Student: A lone proline sits between two acidic residues at this site on an acyl carrier protein from Lactobacillales. The binder is an antibody Fv, numbered sequentially along each chain.

Target: MTKSEIFNKIKATLVESLDVDPETITESTNIVDDLQADSISIMEFTLALEDEFGIEISDEDAEHILTIGQVSDYISQKIA

Starting antibody: VH: EVTLKESGPALVKPTQTLTLTCTFSGFTLSTSRQGIGWIRQPPGKALEWLANIYGNDEKFYNPSLKNRLTISKDTSKNQVVLTMTNMDPVDTATYYCARLELRLFDVWGQGTMVTVSS VL: DIQMTQSPSSLSASVGDRVTITCLASEDIRFRLAWYQQKPGKAPKLLIYAAVILESGVPSRFSGSGSGTDYTLTISSLQPEDFATYYCQQDRSTPWTFGGGTKVEIK

Co-folded model of the target and the binder:
Amino acid sequence: MTKSEIFNKIKATLVESLDVDPETITESTNIVDDLQADSISIMEFTLALEDEFGIEISDEDAEHILTIGQVSDYISQKIA
Amino acid sequence: EVTLKESGPALVKPTQTLTLTCTFSGFTLSTSRQGIGWIRQPPGKALEWLANIYGNDEKFYNPSLKNRLTISKDTSKNQVVLTMTNMDPVDTATYYCARLELRLFDVWGQGTMVTVSS
Amino acid sequence: DIQMTQSPSSLSASVGDRVTITCLASEDIRFRLAWYQQKPGKAPKLLIYAAVILESGVPSRFSGSGSGTDYTLTISSLQPEDFATYYCQQDRSTPWTFGGGTKVEIK
């Protein structure tokens, strides 16, 4: 799966979990600050990513992932 | 490679029950994210969603047809089965099964034409 | 139920033309919209999901736009293989519903 395909699937997951406009999402988009996600929304988004990509994201790792670019990088490493 | 193939009768008489089987390969129905959906298309008309089933056995039916539809899966055979009761000539259509990625029909079977007539 | 109204129902165009197809939802579907291409005798093929995201392998001349209730599929320079019927579909709520289709024909 290419980096571009990963990023596109993350955007689709954000639309489903947070009702965001997919065209406002960039690699620098901050999940909390820019998308105003609360802890429940972040947990739901994390679970959706795990299901989408067939991975596990530890609570520790989730706390250190702040931007969509960081999510993309993390997933790319996990499925490599 | 992901593939899906519909099988069932080409001709059904009015009032009979239609049973269609979707045989798939290249993926499994093991999660709540992946599923199989059924969609039909009457000749020259628009697509109509019928039913979905997901790997966790969660099922969704088009409310206009829900009392006529039953969807099930057989994981040992990589098959999903749709049953539609009380067939009528207006149900004449091409029936497709398709892979669901959550709510997206990303891979479709080739379809099977079902004609309902005497 | 969310009703999807496509316009036009058909159009005639030449190779190289810019083609625009619209899809109107009866209520806000919040980008939960897909576009499919269907050629005669063939199954539909997913082109665009989440209103704007191209499915892998889909040519870049296809693009999606819109928000709320109003969504648009654009083909920037029509090619011979693009003559087909196009359907939108909402996945905001069940029942998932399709638009009536837009047939794109050779002029």

Tutor: The structures and outcomes here are predictions rather than measurements, and real binding may differ. I call antibody residues heavy or light; all others are the target's.

Student: In CDR-L2, light Val52 touches that proline, Pro22, and Glu23, while light Ile53 meets Asn8, Lys11 and Ala12. What does light V52N+I53Q do?

Tutor: Predicted affinity falls sharply, and the antibody cannot be placed reliably. Two amides may be poor substitutes for nonpolar packing.

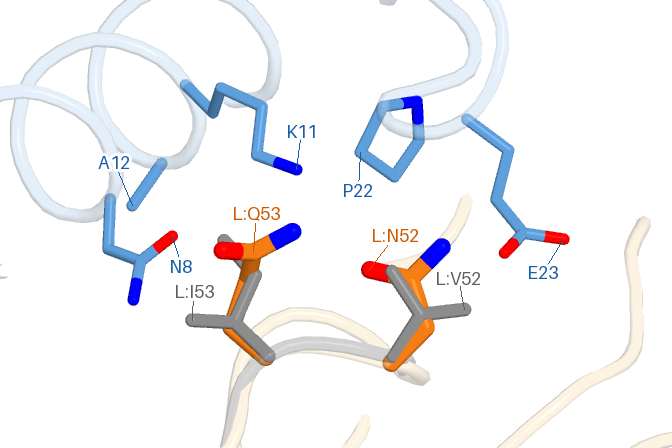
Light V52N+I53Q overlaid on the starting pose near Ala12 and Pro22, with old side chains gray, new ones orange and target residues blue. These views use one predicted model apiece and draw its polar contacts as dashes; some don't hold up in repeat predictions, and the text doesn't count them.

Student: And light V52S alone, replacing the same valine?

Tutor: Computed binding goes up, making this variant the baseline, our best so far. The serine keeps Glu23, light Ile53 picks up Pro22, and light Ala50 loosens from Ala12. A small polar group may suit this acidic edge.

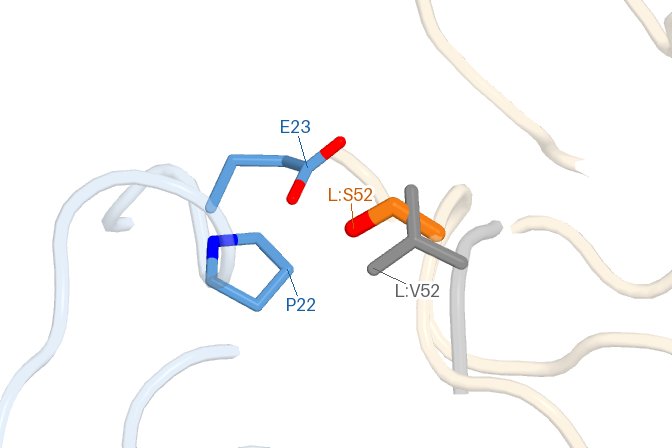
Light V52S beside Pro22 and Glu23.

Student: Heavy Leu102 rests against Glu52. What about heavy L102H?

Tutor: Predicted binding is essentially unchanged, so leucine stays. Histidine hydrogen-bonds to Glu16, but heavy Arg103 loses its salt bridge there and heavy Ser32 its hydrogen bond to Asp51, perhaps cancelling the gain.

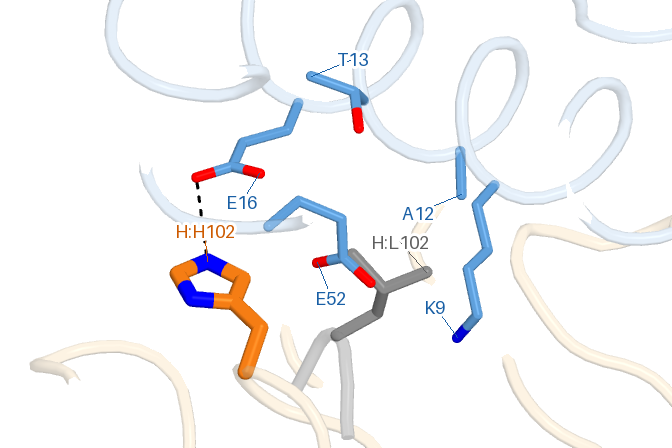
Heavy L102H with Glu16 and Glu52.

Student: Heavy Q34K+E58K changes two residues without steady target contacts. Does that matter?

Tutor: The modelled interface deteriorates greatly, leaving no dependable arrangement. The contacts don't explain why.

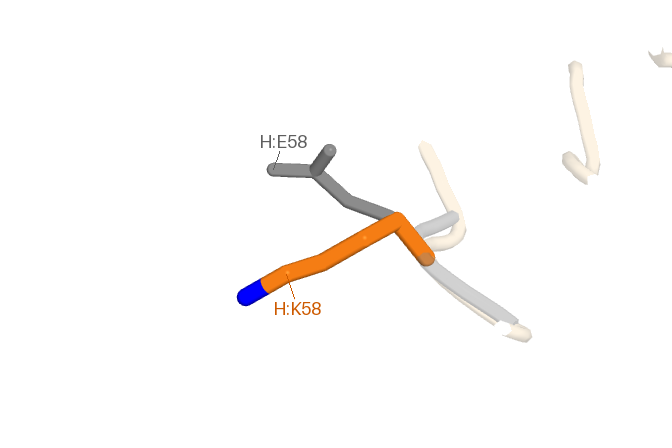
Heavy E58K overlaid on the baseline pose, with no target residue nearby.

Student: Take heavy E101D with light R30N+F31H+A50V. Heavy Glu101 pairs with Lys9 and light Arg30 with Asp19. Light Phe31 covers Asp19 through Pro22, and light Ala50 grazes Ala12, Val15 and Pro22.

Tutor: Predicted affinity is lower. Aspartate keeps Lys9 and valine fits more closely, but asparagine trades a salt bridge for a hydrogen bond, histidine covers only Asp21 and Pro22, and light Ile53 loses Pro22. A looser hold on this target loop may be responsible.

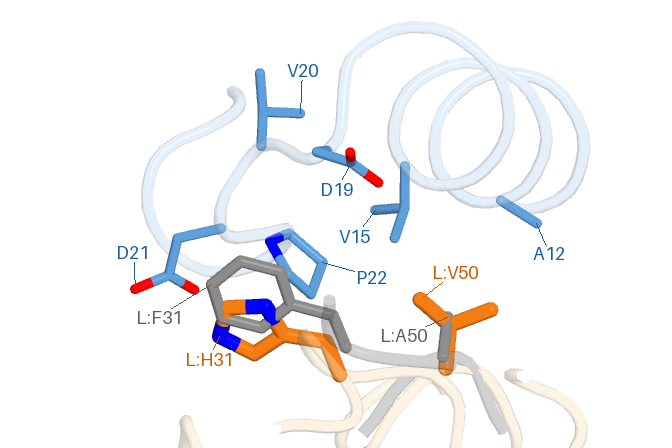
Light F31H+A50V near Ala12, Val15 and Asp19 through Pro22.

Student: Light Arg32 lies against Val15 and Glu16, and light Ser52 against Glu23. How does light R32E+S52T fare?

Tutor: Computed binding goes down steeply, with no trustworthy placement. Glutamate near Glu16 and Asp19 is plausibly repelled, though threonine may contribute.

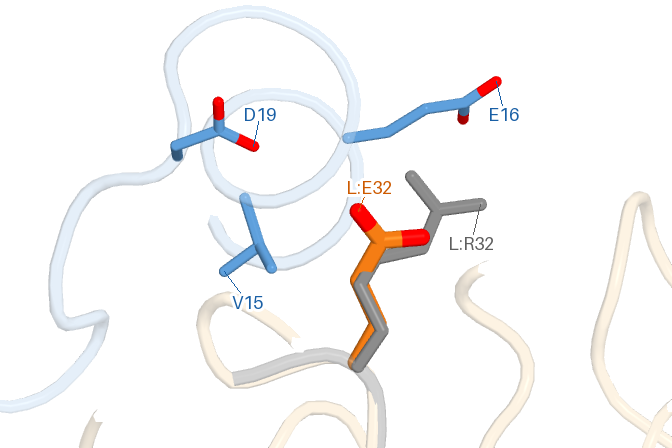
Light R32E overlaid on the baseline pose near Val15, Glu16 and Asp19.

Student: Heavy Arg33 forms salt bridges with Glu16 and Glu52 and touches Asp51; light Arg30 pairs with Asp19. What follows heavy R33G + light R30T?

Tutor: Predicted binding is reduced. Glycine only brushes Asp51 and threonine touches Asp19 without charge pairing. The lost salt bridges probably outweigh light Ala50 regaining Ala12.

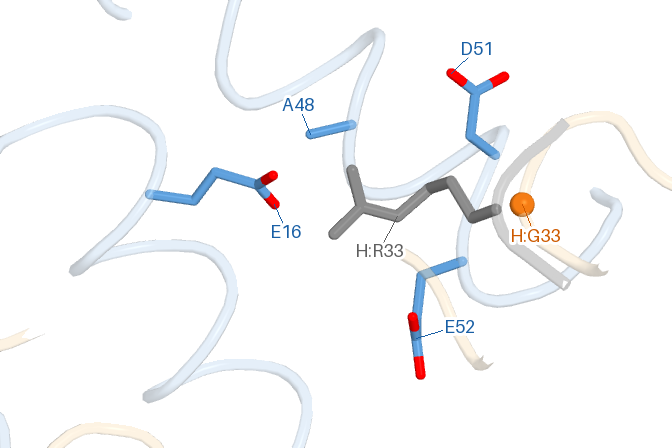
Heavy R33G with Glu16, Asp51 and Glu52.

Student: What about light S52D, at the serine touching Glu23?

Tutor: Predicted affinity is far lower, and the binding geometry becomes uncertain. This mutation acts alone, likely through repulsion from Asp21 and Glu23.

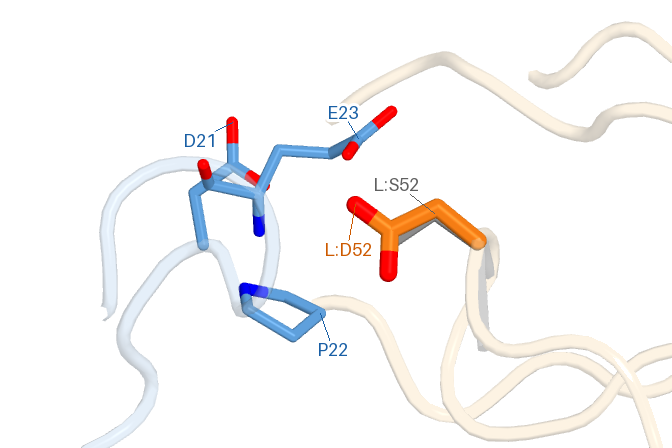
Light S52D overlaid on the baseline pose near Asp21, Pro22 and Glu23.

Student: Light A50G+S52G changes the alanine skimming Ala12, Val15 and Pro22, plus that same serine. What happens?

Tutor: The modelled interface deteriorates severely, with no reliable fit. Glycines remove contact surface and may make the loop too flexible.

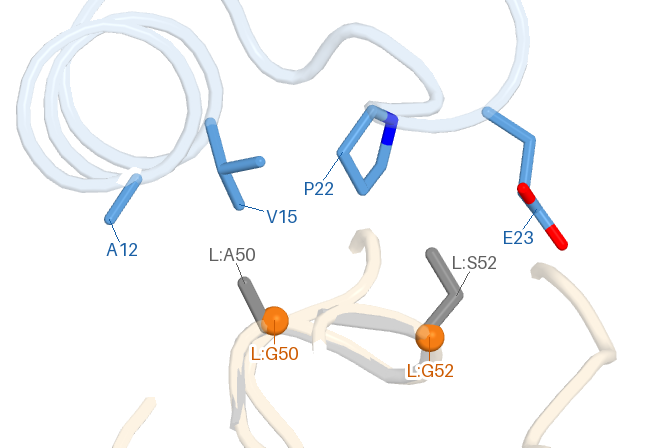
Light A50G+S52G overlaid on the baseline pose near Ala12, Val15, Pro22 and Glu23.

Student: And heavy R33K + light F31Y? The arginine bridges Glu16 and Glu52, and the phenylalanine spans Asp19 through Pro22.

Tutor: Computed binding goes down. Lysine keeps Glu16 and Asp51 but loses Glu52, while tyrosine loses Asp19. Arginine's broader charged group may reach two acids more easily, but either mutation could matter.

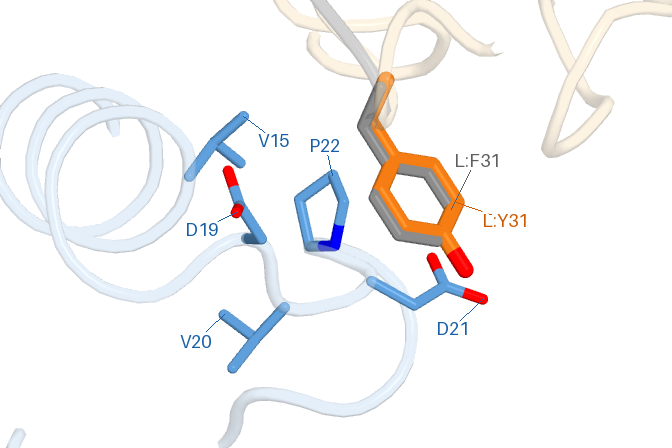
Light F31Y beside Asp19, Val20, Asp21 and Pro22.

Student: Light Arg32 contacts Val15 and Glu16; light Ile53 contacts Asn8, Lys11, Ala12 and Pro22. What does light R32K+I53G give?

Tutor: Much lower predicted affinity, without a credible docking position. Since lysine preserves the charge, I suspect the loss of isoleucine's packing.

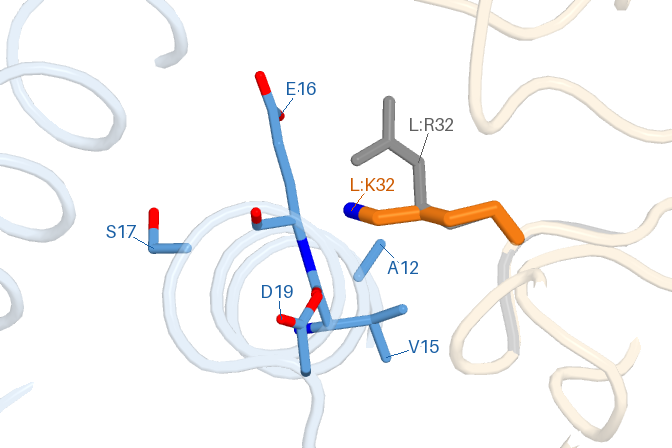
Light R32K overlaid on the baseline pose near Val15, Glu16 and Asp19.

Student: Consider heavy Q34K+R103A with light F31Y+R32K. Heavy Gln34 has no steady partner, heavy Arg103 pairs with Glu16, and the light residues touch Asp19 through Pro22, Val15 and Glu16.

Tutor: Predicted affinity rises, and this becomes the baseline. Heavy Lys34 hydrogen-bonds to the Glu52 backbone, and light Lys32 adds a salt bridge to Asp19. Heavy Thr31 gains Asp51 and heavy Arg33 gains Ala48, though it stops pairing with Glu52. Heavy Ala103 has no lasting contact, and light Tyr31 and light Arg92 lose Asp19.

The lysines' new bonds may outweigh those losses. Three of these mutations also appear in rejected variants, so a combination's result cannot be assigned to each member.

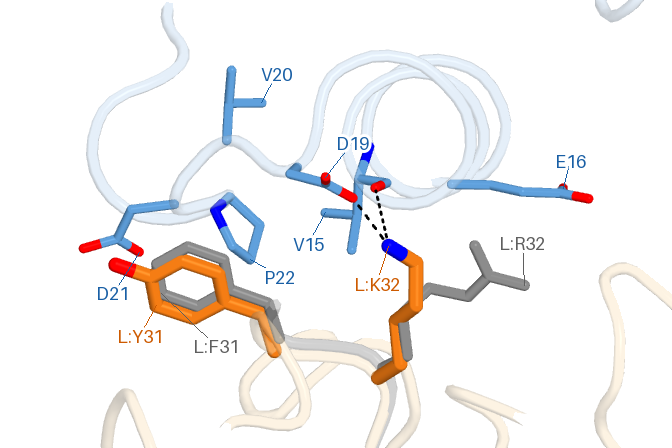
Light F31Y+R32K with Val15, Glu16 and Asp19 through Pro22.

Student: Neither heavy Phe60 nor light Asp91 consistently touches the target. What about heavy F60D + light D91H?

Tutor: The modelled interface improves, and both mutations carry forward. Light His91 hydrogen-bonds to Glu16, heavy Asp60 stays out of contact, and light Ser56 loses its packing against Glu5. Replacing an acid near Glu16 with a hydrogen-bond donor plausibly helps, although that change isn't isolated.

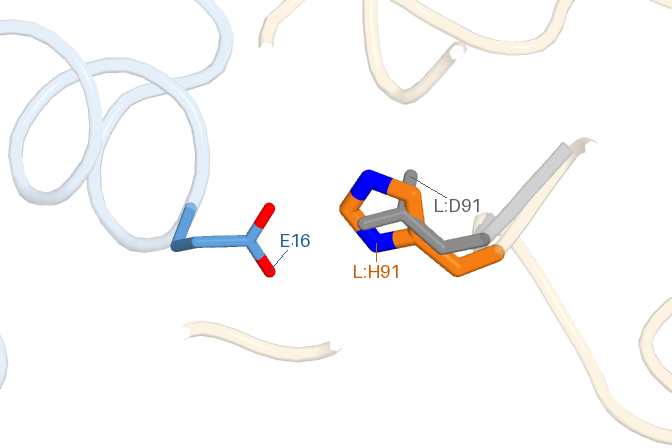
Light D91H beside Glu16.

Student: How about heavy K34D+L102I with light R30E+A50K? Both heavy residues contact Glu52, light Arg30 pairs with Asp19, and light Ala50 touches Val15.

Tutor: Predicted binding is greatly reduced, and no convincing complex emerges. The new acids probably face repulsion from Glu52 and Asp19, and lysine may crowd the nonpolar patch at Val15.

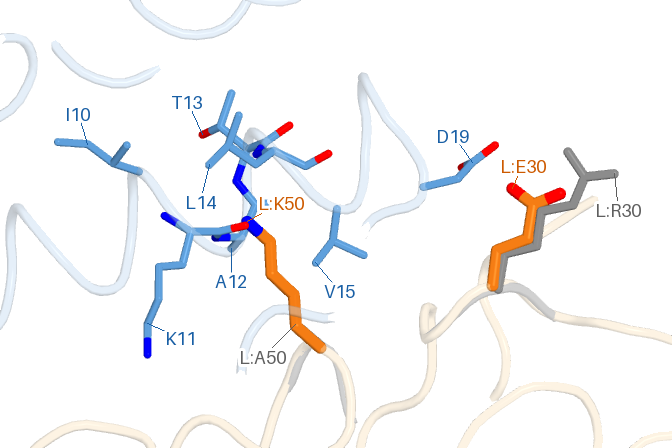
Light R30E+A50K overlaid on the baseline pose near Ala12, Val15 and Asp19.

Student: Heavy Ser32 makes a backbone hydrogen bond to Asp51, and heavy Leu104 has no steady contact. What does heavy S32P+L104T do?

Tutor: Computed binding goes up, and both are kept. Proline rests against Asp51 and heavy Leu102 gains Ala12, while heavy Glu101 loses its Lys9 salt bridge and light Lys32 leaves Glu16. Proline may stiffen CDR-H1, or threonine may shift CDR-H3.

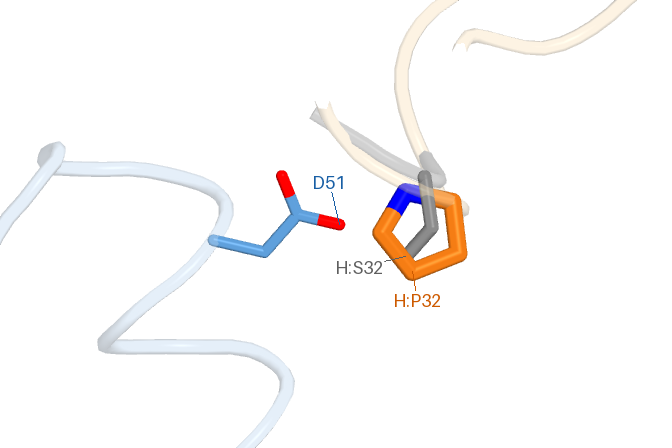
Heavy S32P beside Asp51.

Student: Which design is best overall?

Tutor: That one, carrying heavy S32P+Q34K+F60D+R103A+L104T and light F31Y+R32K+V52S+D91H. Its predicted affinity is far higher than the starting antibody's, and its interface is modelled with confidence.

Final antibody: VH: EVTLKESGPALVKPTQTLTLTCTFSGFTLSTPRKGIGWIRQPPGKALEWLANIYGNDEKDYNPSLKNRLTISKDTSKNQVVLTMTNMDPVDTATYYCARLELATFDVWGQGTMVTVSS VL: DIQMTQSPSSLSASVGDRVTITCLASEDIRYKLAWYQQKPGKAPKLLIYAASILESGVPSRFSGSGSGTDYTLTISSLQPEDFATYYCQQHRSTPWTFGGGTKVEIK

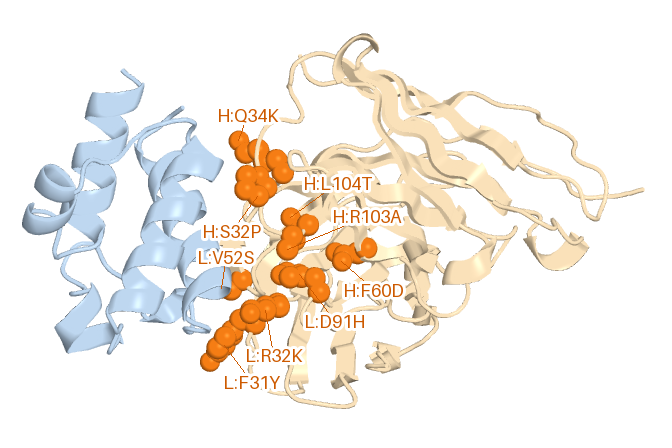
The final complex, with the target pale blue, the antibody pale orange and mutated side chains as orange spheres.

Student: So what does this target want from a binder?

Tutor: The predictions favor positive charges and hydrogen-bond donors around a nonpolar center. Light Arg30 and light Lys32 pair with Asp19, light His91 bonds to Glu16, heavy Arg33 pairs with Asp51, and heavy Lys34 reaches the Glu52 backbone.

For packing, they favor an aromatic ring at light 31 over Val20 through Pro22, with hydrophobic light Ile53 and heavy Leu102 around Ala12. Small residues suit the rest: light Ala50 by Val15, neutral light Ser52 by Glu23, and heavy Pro32 by Asp51.

The clearest thing to avoid is an acid at light 52. Combined variants also argue, less directly, against acids at light 30, light 32 and heavy 34, and against cutting CDR-L2 contacts or heavy Arg33 down to glycine.